# Tuning a nanobody against Neuromedin U, substitution by substitution

## The starting design

The starting design was a 124-residue nanobody modelled against a Thermodesulfobacteriota protein annotated as Neuromedin U, possibly a single domain of it. All structures and outcomes here are model predictions, and experiments might show something different.

Target sequence: MNNLSRTLLLCTIFLMVATIGNTQDKGGEDLAAKTKNPVGSMYSLPFKFSFDYGAENGEASFLNIQPVIPVTVGDWNLINQVIIPLIDTPGMVTGTPEIPTPIPGDGATGLGDINYSVFVSPAEPGKIIWGIGPSLMMDTATDDQLGSGKWSTGPTAVLLVQPKPWTLGLLGRQLWSFSGDSDRSNVNQMLLEPFINYNLEGGWYLISDMVITAN

Starting nanobody: QVQLQESGGGLVQAGESLRLSCAASGGTFSDYIMGWFRQAPGKEREFVASISWSGRTSYAMDFVKGRFTISRDNSKNTLYLQMNSLKPEDTAVYYCAALTFIPVPSFELPALYWGQGTQVTVSS

Predicted complex (target, then binder):
């Protein structure tokens, strides 16, 4: 039929930032009175789809559900990010949820390893926008082929500047395994993503990034 | 990056109305989700209302029972909060907030900016 053998890997869906109102939420009077997080009503819930065509062992599909929940504590914002990877692959998956790498295997469909990161950032950022904190990769995969078999933790950080019309930055994460299946390889994974964005009118932008991983 | 300055606070009697303004500078105002928060003495800051870049609004249920209206004027880079039928329990410092999402690889990084606050005092 059509070009299923195309080598184009990425279907990037830009996050539509939506203000999700709580006025109808679960007796909002109680919710508003119990709110301990003054910025919690300004969260996002992106859905990211990726399709890998023409890989050695067939076609793979990835869906990342990535809630981002900022919390203000004093002079700091704690930016909570969860990555929930849903995977359909003809083989195994390695790499990171951000850049999953299908490799040969028996195939599986299901949940991958959930990643939880917290970025601690100044509540009032200066010219340099930055965040640093812990990341946790959880052994939640529903099939051994969809995850590492390990619990892993380590630091993550992001640093950027926005000289109009540009955004220039660097994202880094290092994970080391500390628990999990003793028959599986230990995790010692570095992720490094330098990036350059050019901002256009109306909230559009052009994005260029580079992914560097080391094991 | 955006800088926010609130105005329009003051002392009013219960039942009166007050309109808060928040002037934004240093950024592209239309790219921000804007909001109002308030903090009473000895209490935590709480959400009041928000308005998206497209004008979609959201309100806290309890104290917005038709009394508060958020709006924005992108041509003037200004956010508003119209507060009607004010009650003594509405006494607080009211803060303007601006939220944008900066695309980074694999996710978006929220950048949240706060104003300095304006005092609203409602006498019984």

Residues are numbered sequentially along each chain, without an antibody numbering scheme.

The nanobody sat on the target mainly through CDR3, which lay across a largely hydrophobic surface of strands. Its I102 rested against target I129, L160 and Q162, V104 and P105 against target F195, and F107 against target Q81, F119 and L171. Binder L109 and P110 covered target I79, while the backbones of binder P103 and S106 hydrogen-bonded to target N197 and Q66, respectively.

Each step was made from, and compared with, the working design, meaning the best sequence up to that point. All substitutions were in the nanobody.

## Step 1: D31E and V104P

D31 in CDR1 grazed target G202 and G203, and V104 in CDR3 lay against target F195. Changing them to glutamate and proline was predicted to destabilize the complex greatly, and both were discarded. The variant could not be placed reliably. Proline restricts the backbone and may have distorted CDR3, although the two effects were not separated.

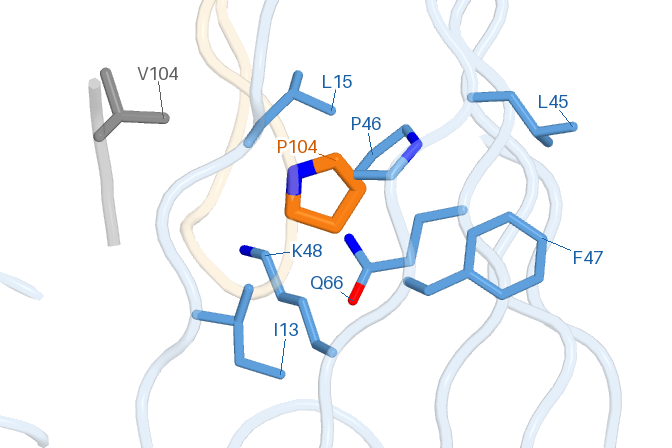
V104P, with the variant laid onto the earlier pose, showing the old side chain in gray, the new one in orange and target residues including F47, K48 and Q66 in blue. These views use one predicted model apiece and draw its polar contacts as dashes; the discussion ignores those that don't recur across predictions.

## Step 2: T28K

T28 in CDR1, which only brushed target K164, became lysine. By the model, the variant was about as likely to bind, so threonine stayed. The lysine reached target E201, an opposite charge, but such pairings often yield little when water competes for both partners.

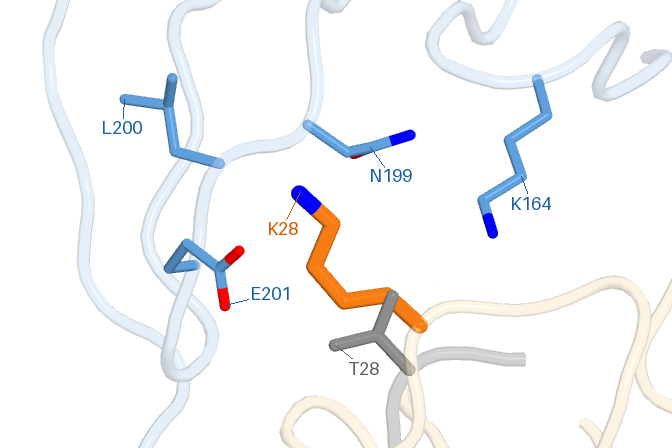
T28K beside target K164, N199, L200 and E201.

## Step 3: I33L

Leucine replaced I33, a CDR1 residue in faint contact with target M42. The substitution was computed to be neutral and was not kept. The pose shifted, with L33 settling against target M42 and binder F101 against target V68. Closer hydrophobic packing here was apparently not enough to help.

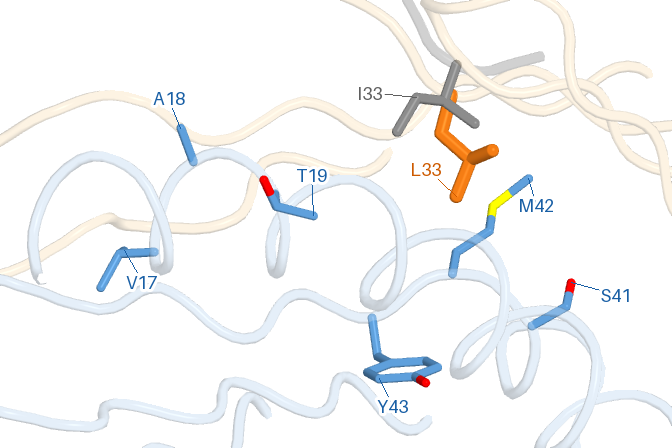
I33L near target S41, M42 and Y43.

## Step 4: Y59P and E108G

Y59 in CDR2 had no lasting target contact, whereas E108 in CDR3 hydrogen-bonded to target Y205. Introducing proline and glycine left predicted stability about the same, and neither was retained.

In a shifted pose, P59 grazed target E29 and G108 grazed target V68 and I79. Binder P110 gained target P70, while binder P105 lost target E193. The glutamate's hydrogen bond therefore seemed dispensable, unless the rearrangement made up for it.

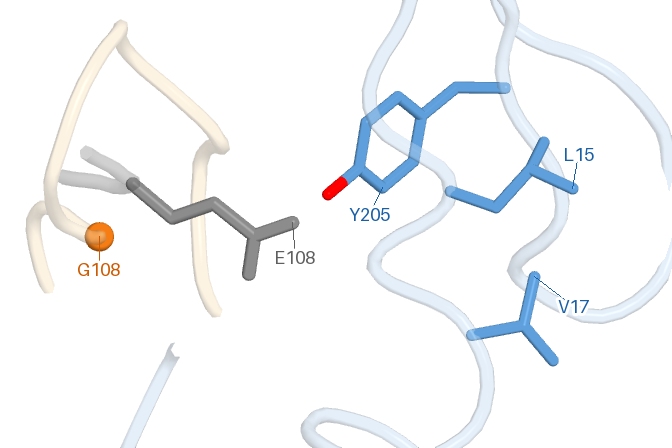
E108G with target L15, V17 and Y205.

## Step 5: D31P

D31, at the fringe of target G202 and G203, was next changed to proline. This was computed to be neither favorable nor unfavorable, and the starting sequence remained the working design. P31 had no persistent partner, while binder F101 and P110 picked up target Y43 and P70. The aspartate had probably contributed little in this pose.

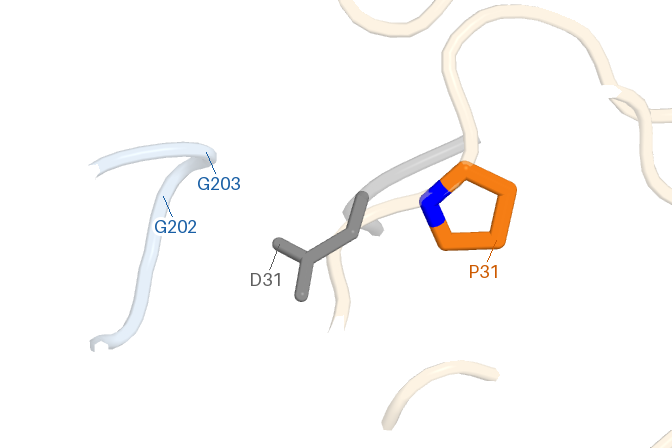
D31P beside target G202 and G203.

## Step 6: T100Q

T100 in CDR3, which made no regular contact with the target, became glutamine. The substitution was predicted to stabilize the complex and entered the working design. The longer side chain just reached target Q162. So light a touch does not explain the gain, which may have come indirectly through the seating of CDR3.

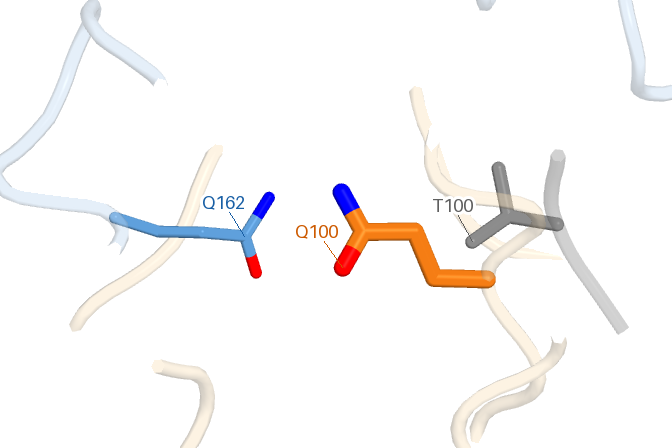
T100Q with target Q162.

## Step 7: F101M and V104N

In the new working design, CDR3 residue F101 lay against target T23 and M42, and V104 against target V158 and F195. With methionine and asparagine in their places, the nanobody was far less likely to bind, by the model, and the pair was dropped.

No dependable pose emerged. Asparagine would bring a polar amide into a greasy patch, a plausible cost. However, as in step 1, V104 was not changed alone, so losing the F101 ring may also have mattered.

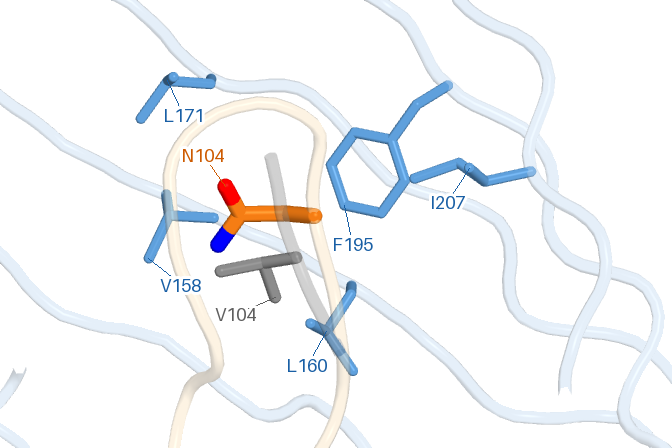
V104N among target V158, L160, L171, F195 and I207.

## Step 8: S30R and Y32L

S30 and Y32 in CDR1 both hydrogen-bonded to target Q24 through their backbones. Arginine and leucine at these sites made no appreciable difference to predicted binding and were set aside.

Neither new residue held a target contact, and binder P105 lost target D209. In exchange, binder I33 met target L31, binder R56 met target D25, and binder S50 bonded to the backbone of target G28. The gains and losses may have cancelled.

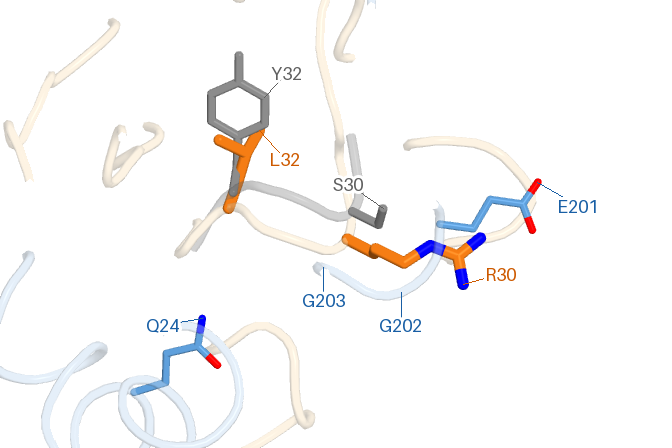
S30R and Y32L with target Q24, E201, G202 and G203.

## Step 9: P105H and A111W

Within CDR3, P105 rested on target E193, F195 and D209, and A111 on target P125. Enlarging them to histidine and tryptophan was computed to be unfavorable, so the working design stood.

H105 formed hydrogen bonds with target K48, E98, E193 and D209, and W111 spread over target I79, S121, I129 and W130. Yet the pose moved, parting binder V104 from target V158, binder F107 from target I79, and binder W114 from target E124. The added bulk may have displaced interactions worth more than those it created.

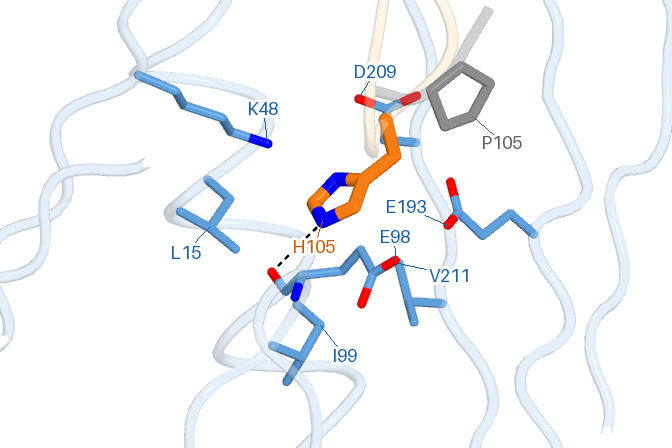
P105H with target K48, E98, E193, D209 and V211.

## Step 10: I33L and Q100H

I33 in CDR1 skimmed target Q24 and M42, and Q100 in CDR3 skimmed target Q162. Together, leucine and histidine were predicted to destabilize the complex, and they were not carried forward.

L33 leaned on target M42, and H100 still only brushed target Q162. The pose shifted, and despite some new contacts elsewhere, binder V104 lost target V158 and binder F107 lost target V68 and I79. Since I33L alone had been neutral, histidine was the likelier cause, though that earlier step used a different background.

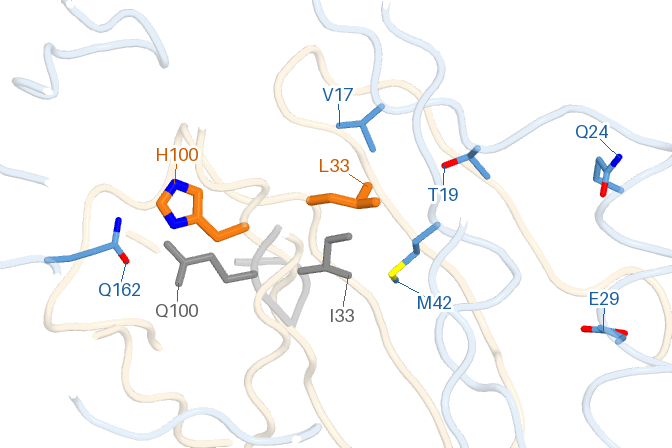
I33L and Q100H with target Q24, M42 and Q162.

## Step 11: D31N and S106G

D31 in CDR1 now hydrogen-bonded to the backbone of target G203, and the backbone of S106 in CDR3 bonded to target Q66 and Q81. The change to asparagine and glycine was computed to be favorable, and both joined T100Q in the working design.

N31 bonded to the backbone of target L200, G202 and G203. Unlike a charged aspartate, asparagine can donate hydrogen bonds to carbonyls, which may suit this loop. G106 kept the bond to target Q81 and perhaps let CDR3 relax. Binder I33 and S50 also met target L31. Neither substitution was tried alone, so the credit belonged to the pair.

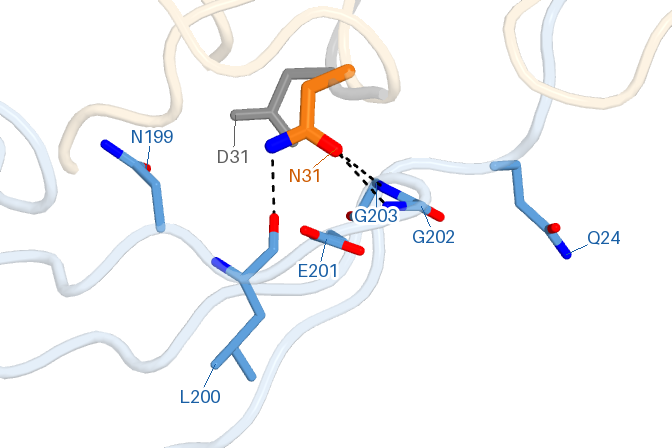
D31N beside target Q24 and the stretch from N199 to G203.

## Step 12: F107T and A111P

F107 in CDR3 nestled among target V68, I79, F119 and L171, while A111 touched target P125. Threonine and proline made the nanobody much less likely to bind, by the model, and were rejected. There was no trustworthy pose to inspect. Threonine was probably too small and polar to replace the ring, and proline may have added backbone strain.

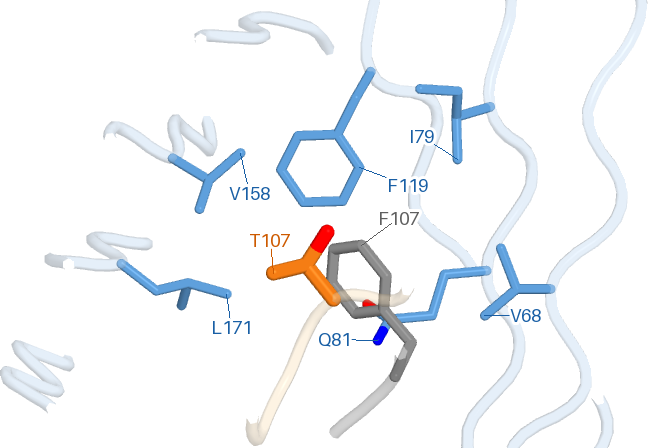
F107T among target V68, I79, F119 and L171.

## Step 13: S58F and F107K

S58 in CDR2, lying against target G28, became phenylalanine, and F107, in its hydrophobic cluster, became lysine. This combination was computed to be strongly unfavorable and was abandoned.

F58 met target A32. K107 touched target Q81 and F119 but no longer covered target V68, I79 or L171. Binder I102, A111 and L112 also lost their holds on target I129, P125 and A123, respectively. A charge in this nonpolar site was the likely problem. Both steps that removed F107 fared very poorly, although each included another substitution.

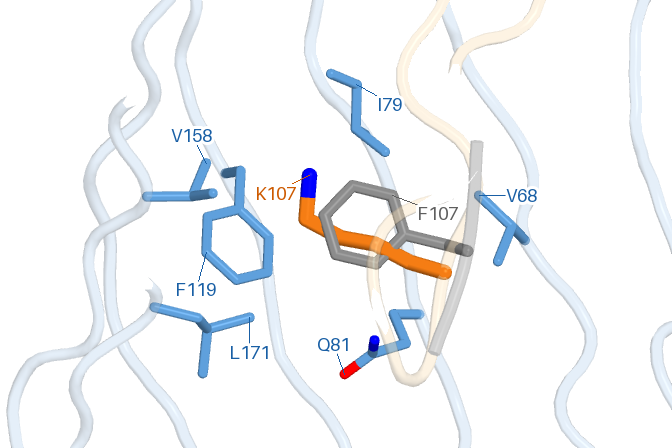
F107K with target V68, I79, Q81, F119 and L171.

## Step 14: L112I

L112 in CDR3, whose backbone hydrogen-bonded to that of target A123, became isoleucine. Predicted stability was essentially unchanged, so leucine remained. I112 preserved the bond and added packing against target K34 and A123, suggesting that extra side-chain contact here was worth little by itself.

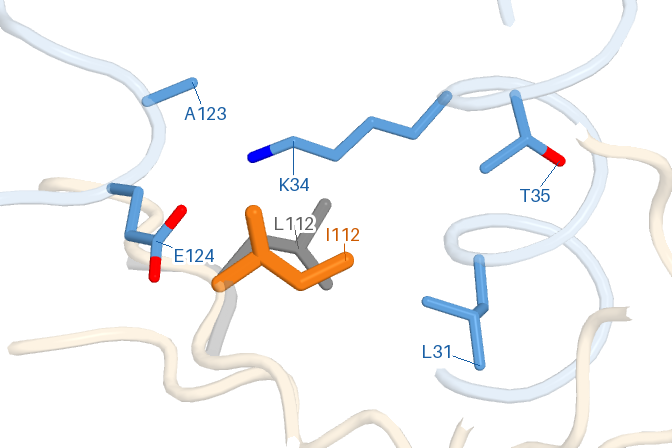
L112I near target K34, A123 and E124.

## Step 15: Q100E

Q100 in CDR3, still in glancing contact with target Q162, was changed to glutamate. The model found binding about equally likely, and glutamine was kept. E100 made the same light contact. As threonine had done less well, and histidine too when paired with I33L, a long, flexible side chain may have mattered more than charge.

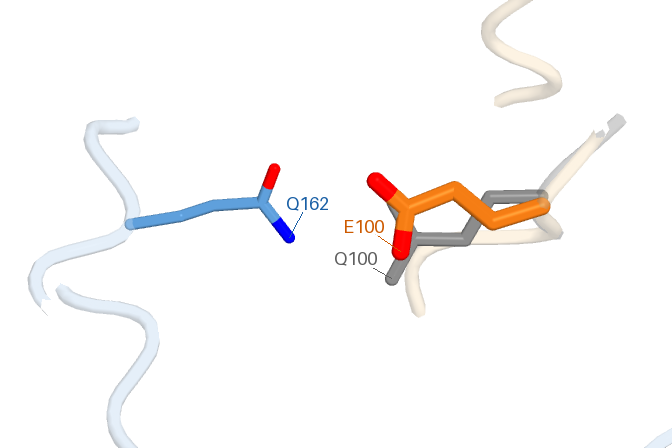
Q100E with target Q162.

## Step 16: W53Y and L112Q

W53 in CDR2 lay against target Q24, D25 and G202, and L112 in CDR3 held its backbone bond to target A123. Replacing them with tyrosine and glutamine was predicted to stabilize the complex, and both were adopted.

Y53 contacted target Q24, G202 and G203, while Q112 kept the backbone bond and also pressed against target A123. Binder E44 gained a salt bridge to target K36 and binder L99 reached target V39, whereas binder I33 and S50 left target L31. More polar side chains may have suited these target loops, but their separate contributions remained unknown.

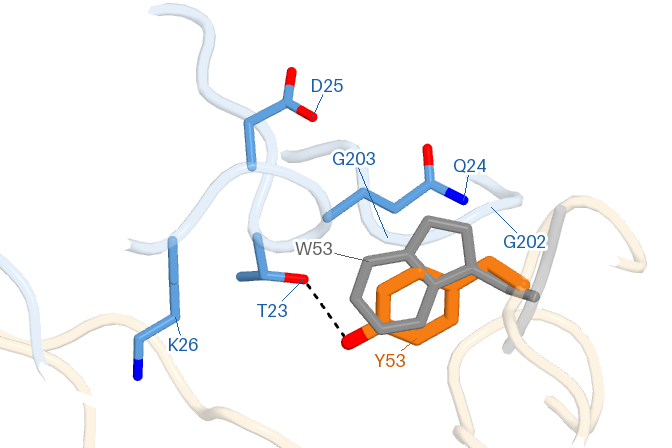
W53Y with target Q24, D25, G202 and G203.

## The resulting design

The best design overall carried D31N, W53Y, T100Q, S106G and L112Q. By the model, it was far more likely to bind than the starting nanobody, although its interface was predicted with only moderate confidence.

Final nanobody: QVQLQESGGGLVQAGESLRLSCAASGGTFSNYIMGWFRQAPGKEREFVASISYSGRTSYAMDFVKGRFTISRDNSKNTLYLQMNSLKPEDTAVYYCAALQFIPVPGFELPAQYWGQGTQVTVSS

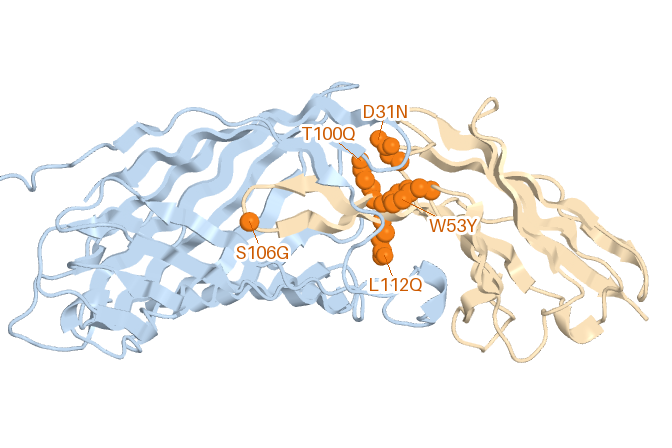
The whole final complex, with the target in pale blue, the binder in pale orange and the side chains that differ from the start as orange spheres.

## What this target wants from a binder

The predictions favored a hydrophobic CDR3 spread over the target's strands. At its center, aromatic F107 covered target V68, I79, F119 and L171, and compact, nonpolar V104 met target V158 and F195. Binder I102, P103, P105, L109 and P110 completed this surface, and backbone hydrogen bonds tied the loop to target N77, Q81, A123 and N197.

Around that core, the predictions favored polar or small residues in the binder: glutamine or glutamate at 100, asparagine at 31 together with glycine at 106, and tyrosine at 53 together with glutamine at 112. Binder positions 28, 30, 32, 59 and 108 tolerated the substitutions tried without benefiting.

The changes to avoid, all inferred from paired substitutions, were proline or a polar residue at 104, a small polar or charged residue at 107, added bulk at 105 and 111 together, and probably histidine at 100. New contacts did not improve predicted binding when they came at the expense of the packing around binder V104 and F107.